# Nanobody substitutions at an interface with ATG12

The target was the ubiquitin-like protein ATG12 from Stramenopiles.

Target sequence: MSDPSSENANTNGQGNPAAEEKVKVHFVAVGSAPMMKKTKFQIGADQRFSSVITFLRKILKLSGTGSSLFLYCNSAFAPGPDECVGDLRDCFNVRGELVINYSLQEAWG

Starting nanobody sequence: QVQLQESGGGLVQAGGSLRLSCTTSGFTDDINNMSWFRQAPGEEREFVGAIHLQLDITDYADSVKGRFTISRDNAKNTFYLQMNSLKTEDTAVYYCAAREDMLQMRSRNPDYWGQGTQVTVSS

Predicted complex (target, then binder):
Amino acid sequence: MSDPSSENANTNGQGNPAAEEKVKVHFVAVGSAPMMKKTKFQIGADQRFSSVITFLRKILKLSGTGSSLFLYCNSAFAPGPDECVGDLRDCFNVRGELVINYSLQEAWG
Amino acid sequence: QVQLQESGGGLVQAGGSLRLSCTTSGFTDDINNMSWFRQAPGEEREFVGAIHLQLDITDYADSVKGRFTISRDNAKNTFYLQMNSLKTEDTAVYYCAAREDMLQMRSRNPDYWGQGTQVTVSS
Repeated sequence: MSDPSSENANTNGQGNPAAEEKVKVHFVAVGSAPMMKKTKFQIGADQRFSSVITFLRKILKLSGTGSSLFLYCNSAFAPGPDECVGDLRDCFNVRGELVINYSLQEAWG
Repeated sequence: QVQLQESGGGLVQAGGSLRLSCTTSGFTDDINNMSWFRQAPGEEREFVGAIHLQLDITDYADSVKGRFTISRDNAKNTFYLQMNSLKTEDTAVYYCAAREDMLQMRSRNPDYWGQGTQVTVSS
């Protein structure tokens, strides 16, 4: 089973940190949600969706726990906070981007 | 064109302080993360600390937490690394770096690098 010539796995770029796979994220406001000047971002593929929620709440200045924010992929699927961002991209990307709709109200009102 | 230039490096005795500057130009609204890295001879570059420009929060490596502080002066397009209680193991070339569009604090693969400034801490 062991192959004595298989040691190339540790020869990543000299002098630089190891490469990180990233997911492009595109936020799209829905309904009365505030529009942002910048809507496209990157996040490590190994990150959890809770990081996306936390970031968006901070940049929209939704400081209270009573402030509702709803996030959807493909305008229908609400990811859980433990979902891996890379998996979400693989399942729901649009031309290589993870498009996330955000709203202050649930889709049915 | 995005440019980063470090300055303020030099020789300092252990226990002393030094402030590094990173002067920037050509920054667009896409750049939202500024970080400091350092590299000792024969070592990989290591993360020192970062500031997220949209969230205005900072993060530091455990080895420098409580001793190093990142700040900025937007009028001068300059970021600072205040280094206090310096130790000989802080000897390294220090780099400032920038990243576009990051959602998270630590960036392992910055888009832009400065040329570095040498800090030498003597015992």

All structures and binding effects described here were predicted by computation rather than measured.

## CDR3 near target K22

Trial 1 made N109->F in CDR3, where the asparagine had only grazed target A18, A19, E20 and K22. Predicted affinity was essentially unchanged, and the starting design remained the reference, the best design so far. The ring lay against target E20, apparently to little benefit.

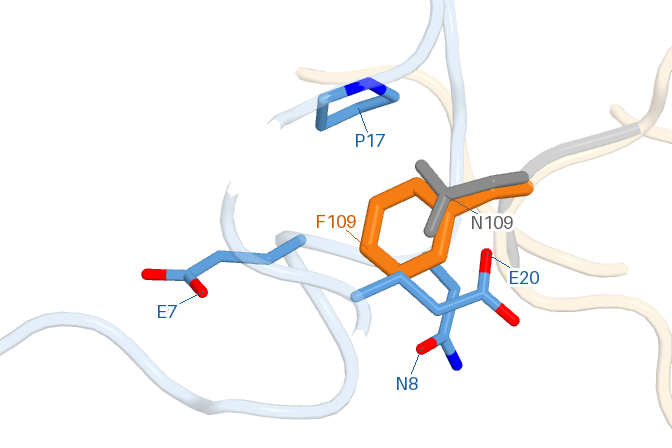
N109->F near target E7, N8, P17 and E20, with the old side chain gray, the new one orange and target residues blue. In every panel, a dashed line is a polar contact in that particular model; only those that persist from model to model count as bonds in the text.

Trial 2 introduced R99->L in CDR3, replacing an arginine that rested against the likewise positive target K22. Predicted affinity rose sharply, and this variant became the reference. The leucine made little contact with K22, but the pose shifted, bringing binder L103 against target V52 and giving binder N109 a backbone hydrogen bond to K22. Relief of charge repulsion probably contributed.

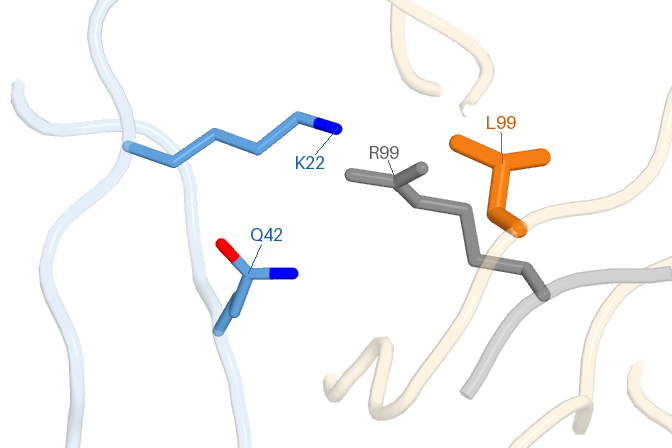
R99->L with target K22 and Q42.

## Around the target helix and strands

In trial 3, I57->Q replaced a CDR2 residue at the fringe of F55 and K58 on the target helix. The variant was predicted to bind much more weakly and was set aside. The glutamine found no lasting contact, and the binder shifted. New hydrogen bonds formed elsewhere, but binder D30 and D101 lost their salt bridges to target K38, which may explain the cost.

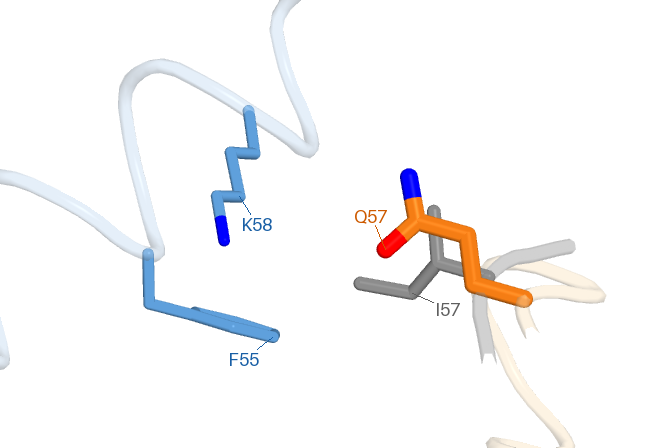
I57->Q beside target F55 and K58.

Trial 4 tested Q104->M in CDR3, where the glutamine contacted target I43 and Q47 and hydrogen-bonded to the backbone of G44. Predicted affinity fell steeply, so Q104 was kept. Methionine touched target I43 and S51, but it has no amide, and the lost hydrogen bond was the likely penalty.

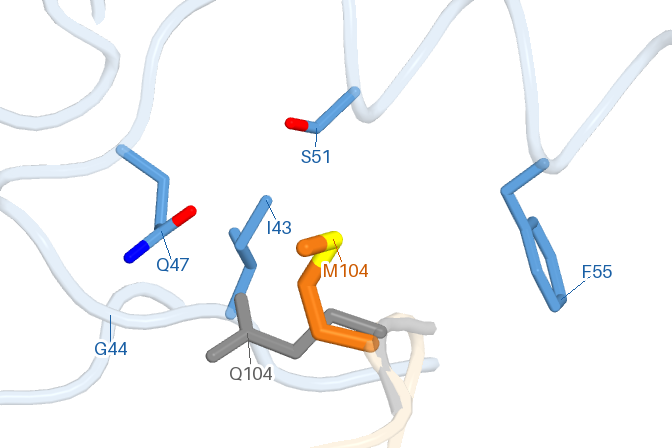
Q104->M among target I43, G44, Q47, S51 and F55.

Trial 5 made L103->F in CDR3. The leucine sat among target F27, F41, I43, V52 and F55, with its backbone hydrogen-bonded to that of Q42. The substitution was predicted to destabilize the complex greatly and was dropped. Phenylalanine retained those contacts and also reached target V25, but the pose moved, suggesting that this hydrophobic site could not readily accommodate the larger ring.

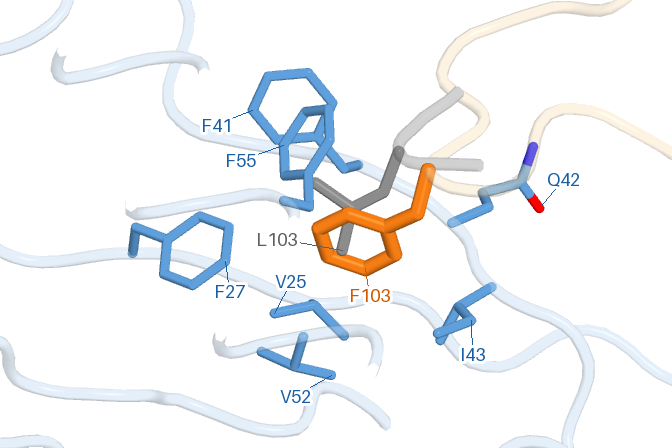
L103->F surrounded by target V25, F27, F41, Q42, I43, V52 and F55.

## Contacts with target E20, K22 and the helix

Trial 6 made L99->S, replacing the CDR3 leucine that lightly touched target K22. The variant was predicted to bind far worse, and L99 stayed. No reliable binding pose emerged. Serine is also uncharged, so removing the arginine's charge could not be the whole explanation for trial 2; leucine's nonpolar bulk may help support the loop.

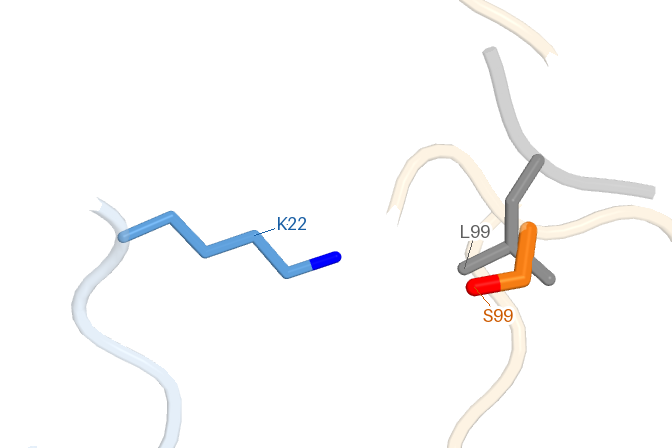
L99->S next to target K22.

In trial 7, L55->Q changed a CDR2 leucine lying against target F55, K58 and I59. A large fall in predicted affinity left the reference unchanged. The variant could not be placed with confidence, possibly because a polar amide was a poor match for this largely nonpolar patch of the helix.

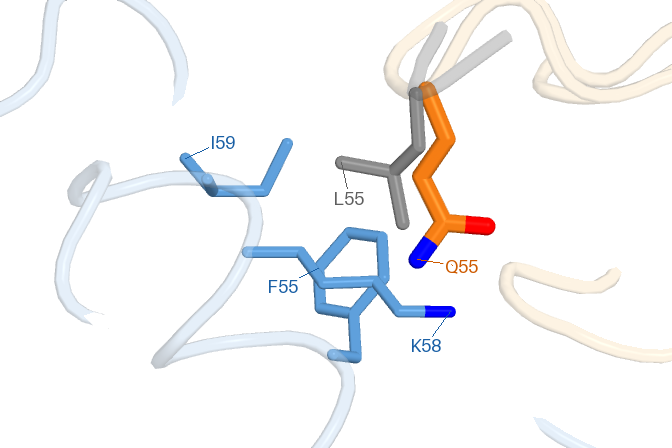
L55->Q with target F55, K58 and I59.

Trial 8 introduced R108->Y in CDR3, where the arginine leaned on target E20. Binding was predicted to be much weaker, and R108 was retained. The bound arrangement became uncertain. Losing a positive charge beside the acidic E20 was a plausible cause.

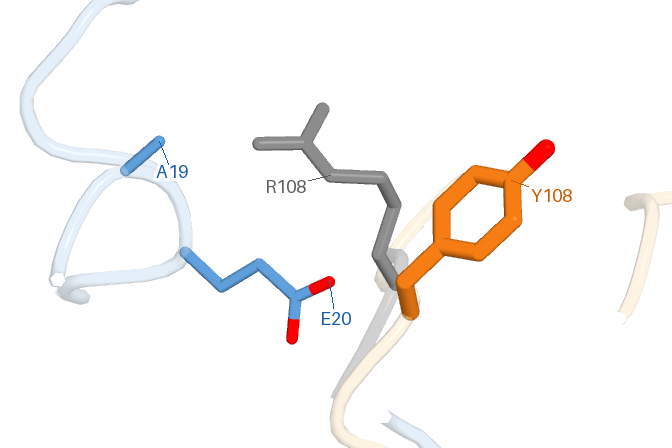
R108->Y overlaid on the reference pose, near target A19 and E20.

Trial 9 tested Q54->V at a CDR2 position touching target F41. The variant was predicted to bind far more weakly and was discarded. Valine contacted target I59 instead, and the pose shifted. As in trial 3, binder D30 and D101 lost their salt bridges to target K38, and binder E100 its backbone hydrogen bond to target Q42. New CDR1 contacts apparently did not compensate.

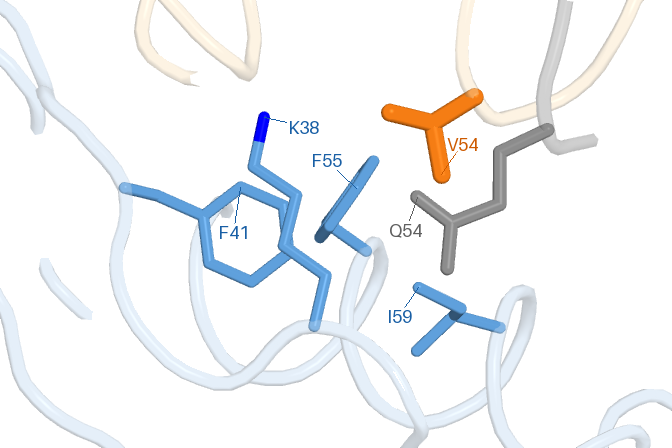
Q54->V with target K38, F41, F55 and I59.

## Along the CDR3 loop

Trial 10 made M102->K, replacing a methionine that rested on target K22. Predicted affinity dropped markedly, and M102 was kept. The variant had no well-defined pose. Lysine would place a positive charge beside K22, so repulsion was a likely reason.

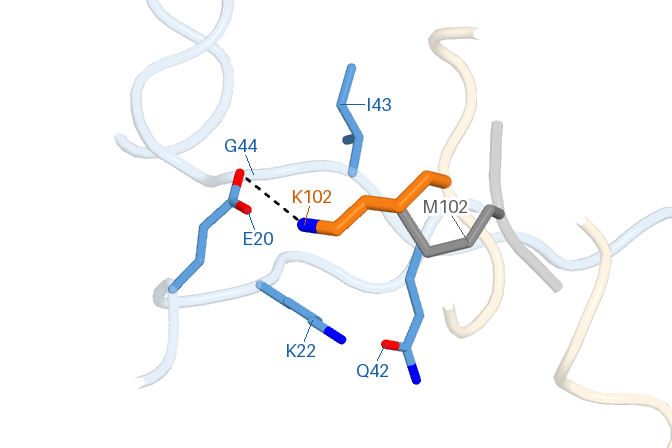
M102->K near target E20, K22, Q42, I43 and G44.

In trial 11, Q104->R replaced the glutamine that contacted target I43, Q47 and the G44 backbone. This was predicted to destabilize the complex severely, so the reference stood. No dependable pose was obtained. Together with the methionine result, this suggested that the site suited glutamine's particular size and hydrogen-bonding geometry.

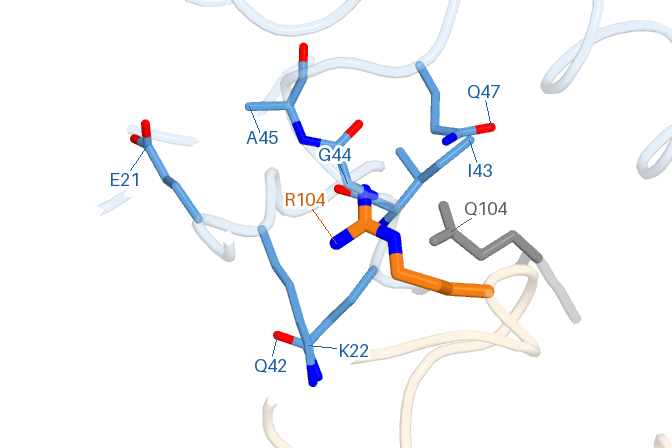
Q104->R overlaid on the reference pose, with target residues including K22, I43, G44 and Q47.

Trial 12 introduced N109->Y, where the asparagine now had a backbone hydrogen bond to target K22. The variant was predicted to bind worse and was not adopted. In a shifted pose, tyrosine lay against target A19 and E20 and formed a backbone hydrogen bond to E20. Neither aromatic residue tried here had helped, suggesting that extra bulk against this target loop offered little.

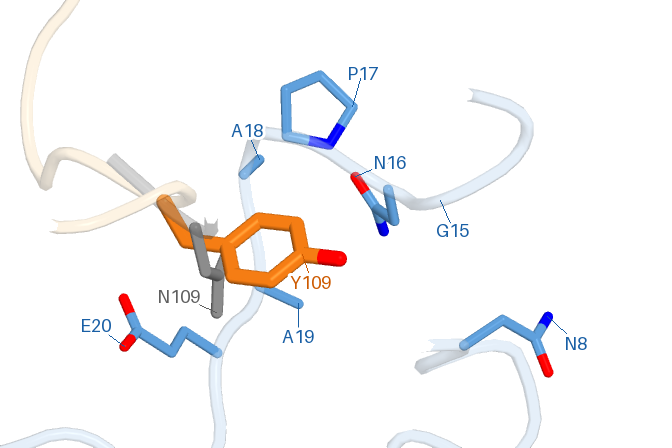
N109->Y beside target N8 and the stretch from G15 to E20.

Trial 13 tested M105->W at a methionine in contact with target F55. Predicted affinity fell substantially, and M105 remained. Tryptophan met target K58 instead, and the binder moved. The rigid indole may have been too large to occupy the flexible methionine's place against F55.

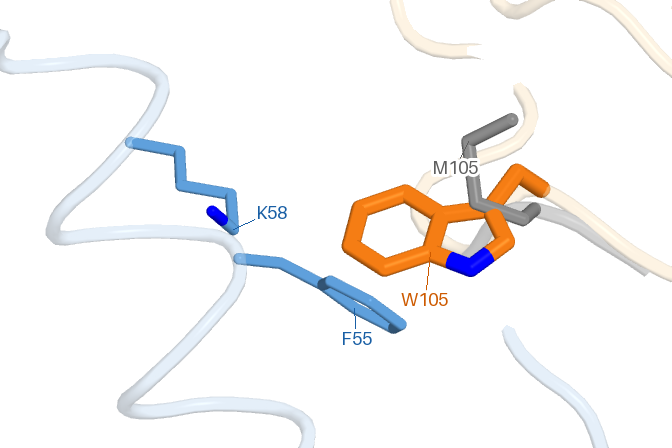
M105->W with target F55 and K58.

## CDR1 and CDR2 near target lysines

In trial 14, D29->R reversed the charge of a CDR1 residue in marginal contact with target K38. The variant was predicted to bind much worse and was set aside. Its placement on the target was unresolved. Charges act beyond direct contact, so attraction to K38 may have turned into repulsion.

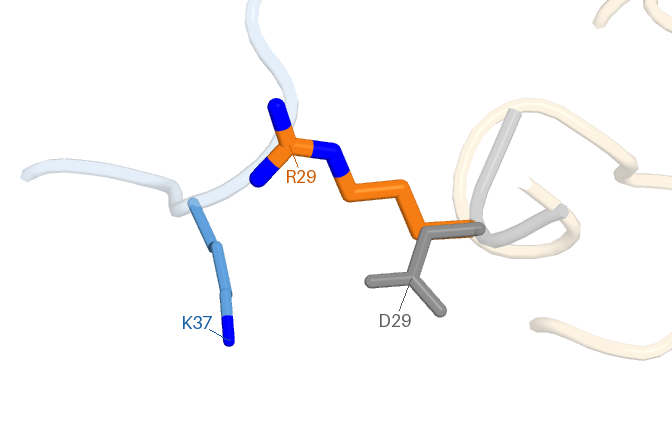
D29->R near target K37.

Trial 15 made L55->E, again replacing the CDR2 leucine against target F55, K58 and I59. Predicted affinity fell, and L55 was retained. Glutamate formed a salt bridge with K58 but gave up the nonpolar contacts, and binder Q104 lost contact with target I43. The bridge may have partly offset these losses, since the penalty was smaller than with glutamine.

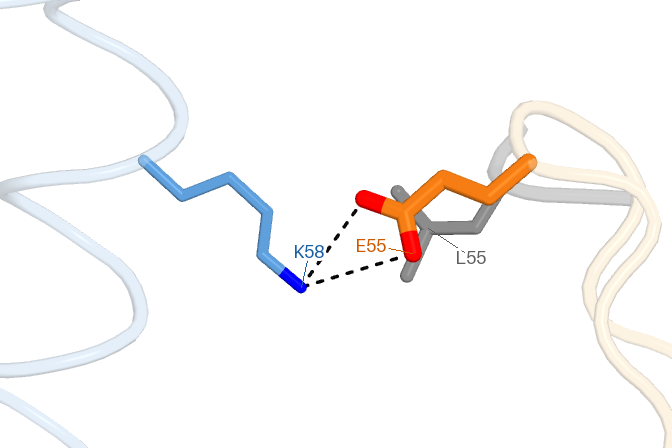
L55->E with target K58.

## CDR3 beside target F41 and Q42

Trial 16 introduced D101->L. The aspartate had a salt bridge with target K38, contact with F41 and a backbone-to-backbone hydrogen bond with Q42. The variant was predicted to bind more tightly and became the reference. Leucine lost the salt bridge but kept the other interactions. Binder M102 and L103 settled against Q42, and L103 exchanged target V52 for V25. A nonpolar neighbor for the F41 ring was probably worth more than the charge pair.

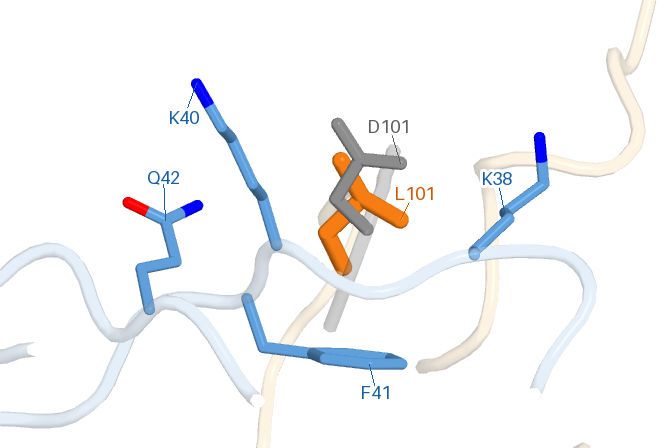
D101->L with target K38, K40, F41 and Q42.

In trial 17, L101->E replaced that leucine, which lay against target F41 and paired with the Q42 backbone. The predicted loss of affinity was large, so L101 was carried forward. Glutamate kept only the backbone bond, with no F41 contact or salt bridge to target K38. This supported the inference that covering F41 mattered more here than charge.

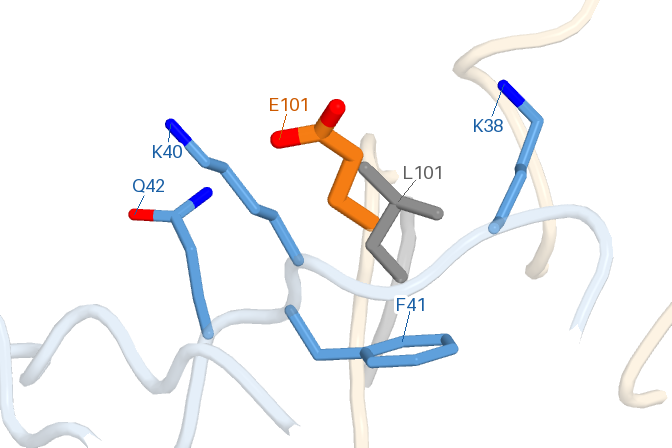
L101->E with target K38, K40, F41 and Q42.

Trial 18 tested D111->L, where the aspartate only brushed target Q42. The substitution was predicted to destabilize the complex strongly and was dropped. Leucine made no persistent contact, and the pose shifted. Despite new contacts elsewhere, binder D30 lost its salt bridge to target K38, binder Q54 its contact with target I59, and binder E100 its backbone hydrogen bond to Q42. The effect was probably indirect, perhaps through loop shape.

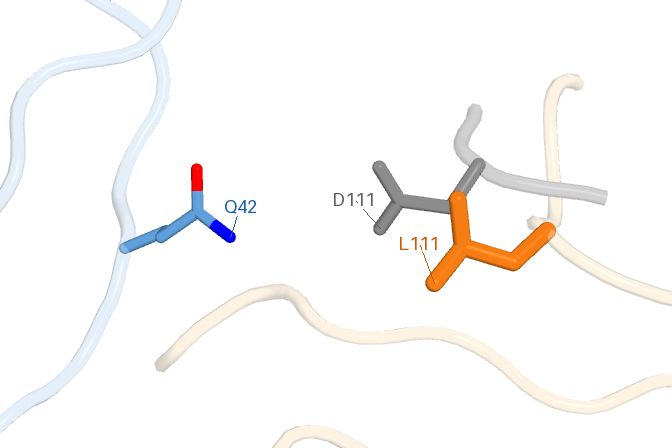
D111->L near target Q42.

## The complex and the target's preferences

The best design carried R99->L and D101->L and was predicted to bind far more tightly than the start. Its interface was modelled with moderate confidence.

Final nanobody sequence: QVQLQESGGGLVQAGGSLRLSCTTSGFTDDINNMSWFRQAPGEEREFVGAIHLQLDITDYADSVKGRFTISRDNAKNTFYLQMNSLKTEDTAVYYCAALELMLQMRSRNPDYWGQGTQVTVSS

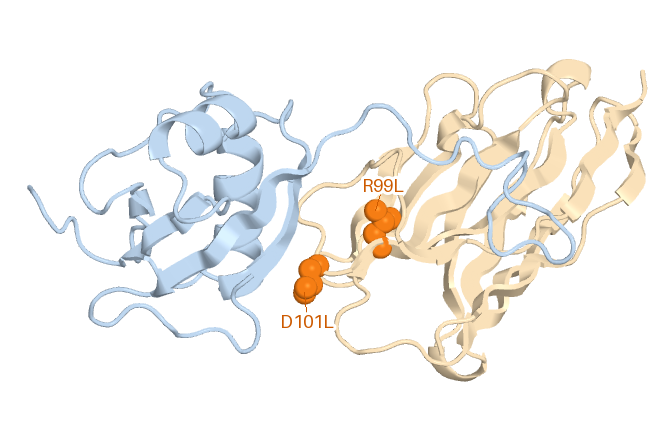
The whole final complex, with the target pale blue, the binder pale orange and side chains that differ from the start as orange spheres.

The predictions favored an interface carried mainly by CDR3, with the backbones of binder L101 and L103 paired to target Q42. Leucine suited both positions, one covering target F41 and the other filling the hydrophobic site between strands and helix. Binder Q104 supplied an amide for the target G44 backbone, while nonpolar side chains at binder positions 55 and 105 suited the helix around target F55.

Near target K22, the predictions preferred the nonpolar binder residues L99 and M102. They also favored keeping the acidic binder D29 and D30 near target K38, although D30 was never varied, and binder R108 near target E20. They argued against positive charge near K22 or K38, polar replacements for the binder's interface leucines, and large rings at binder positions 103 and 105. Binder Q54, I57 and D111 were best left alone despite their modest contacts, since the substitution tried at each shifted the pose and sharply lowered predicted affinity.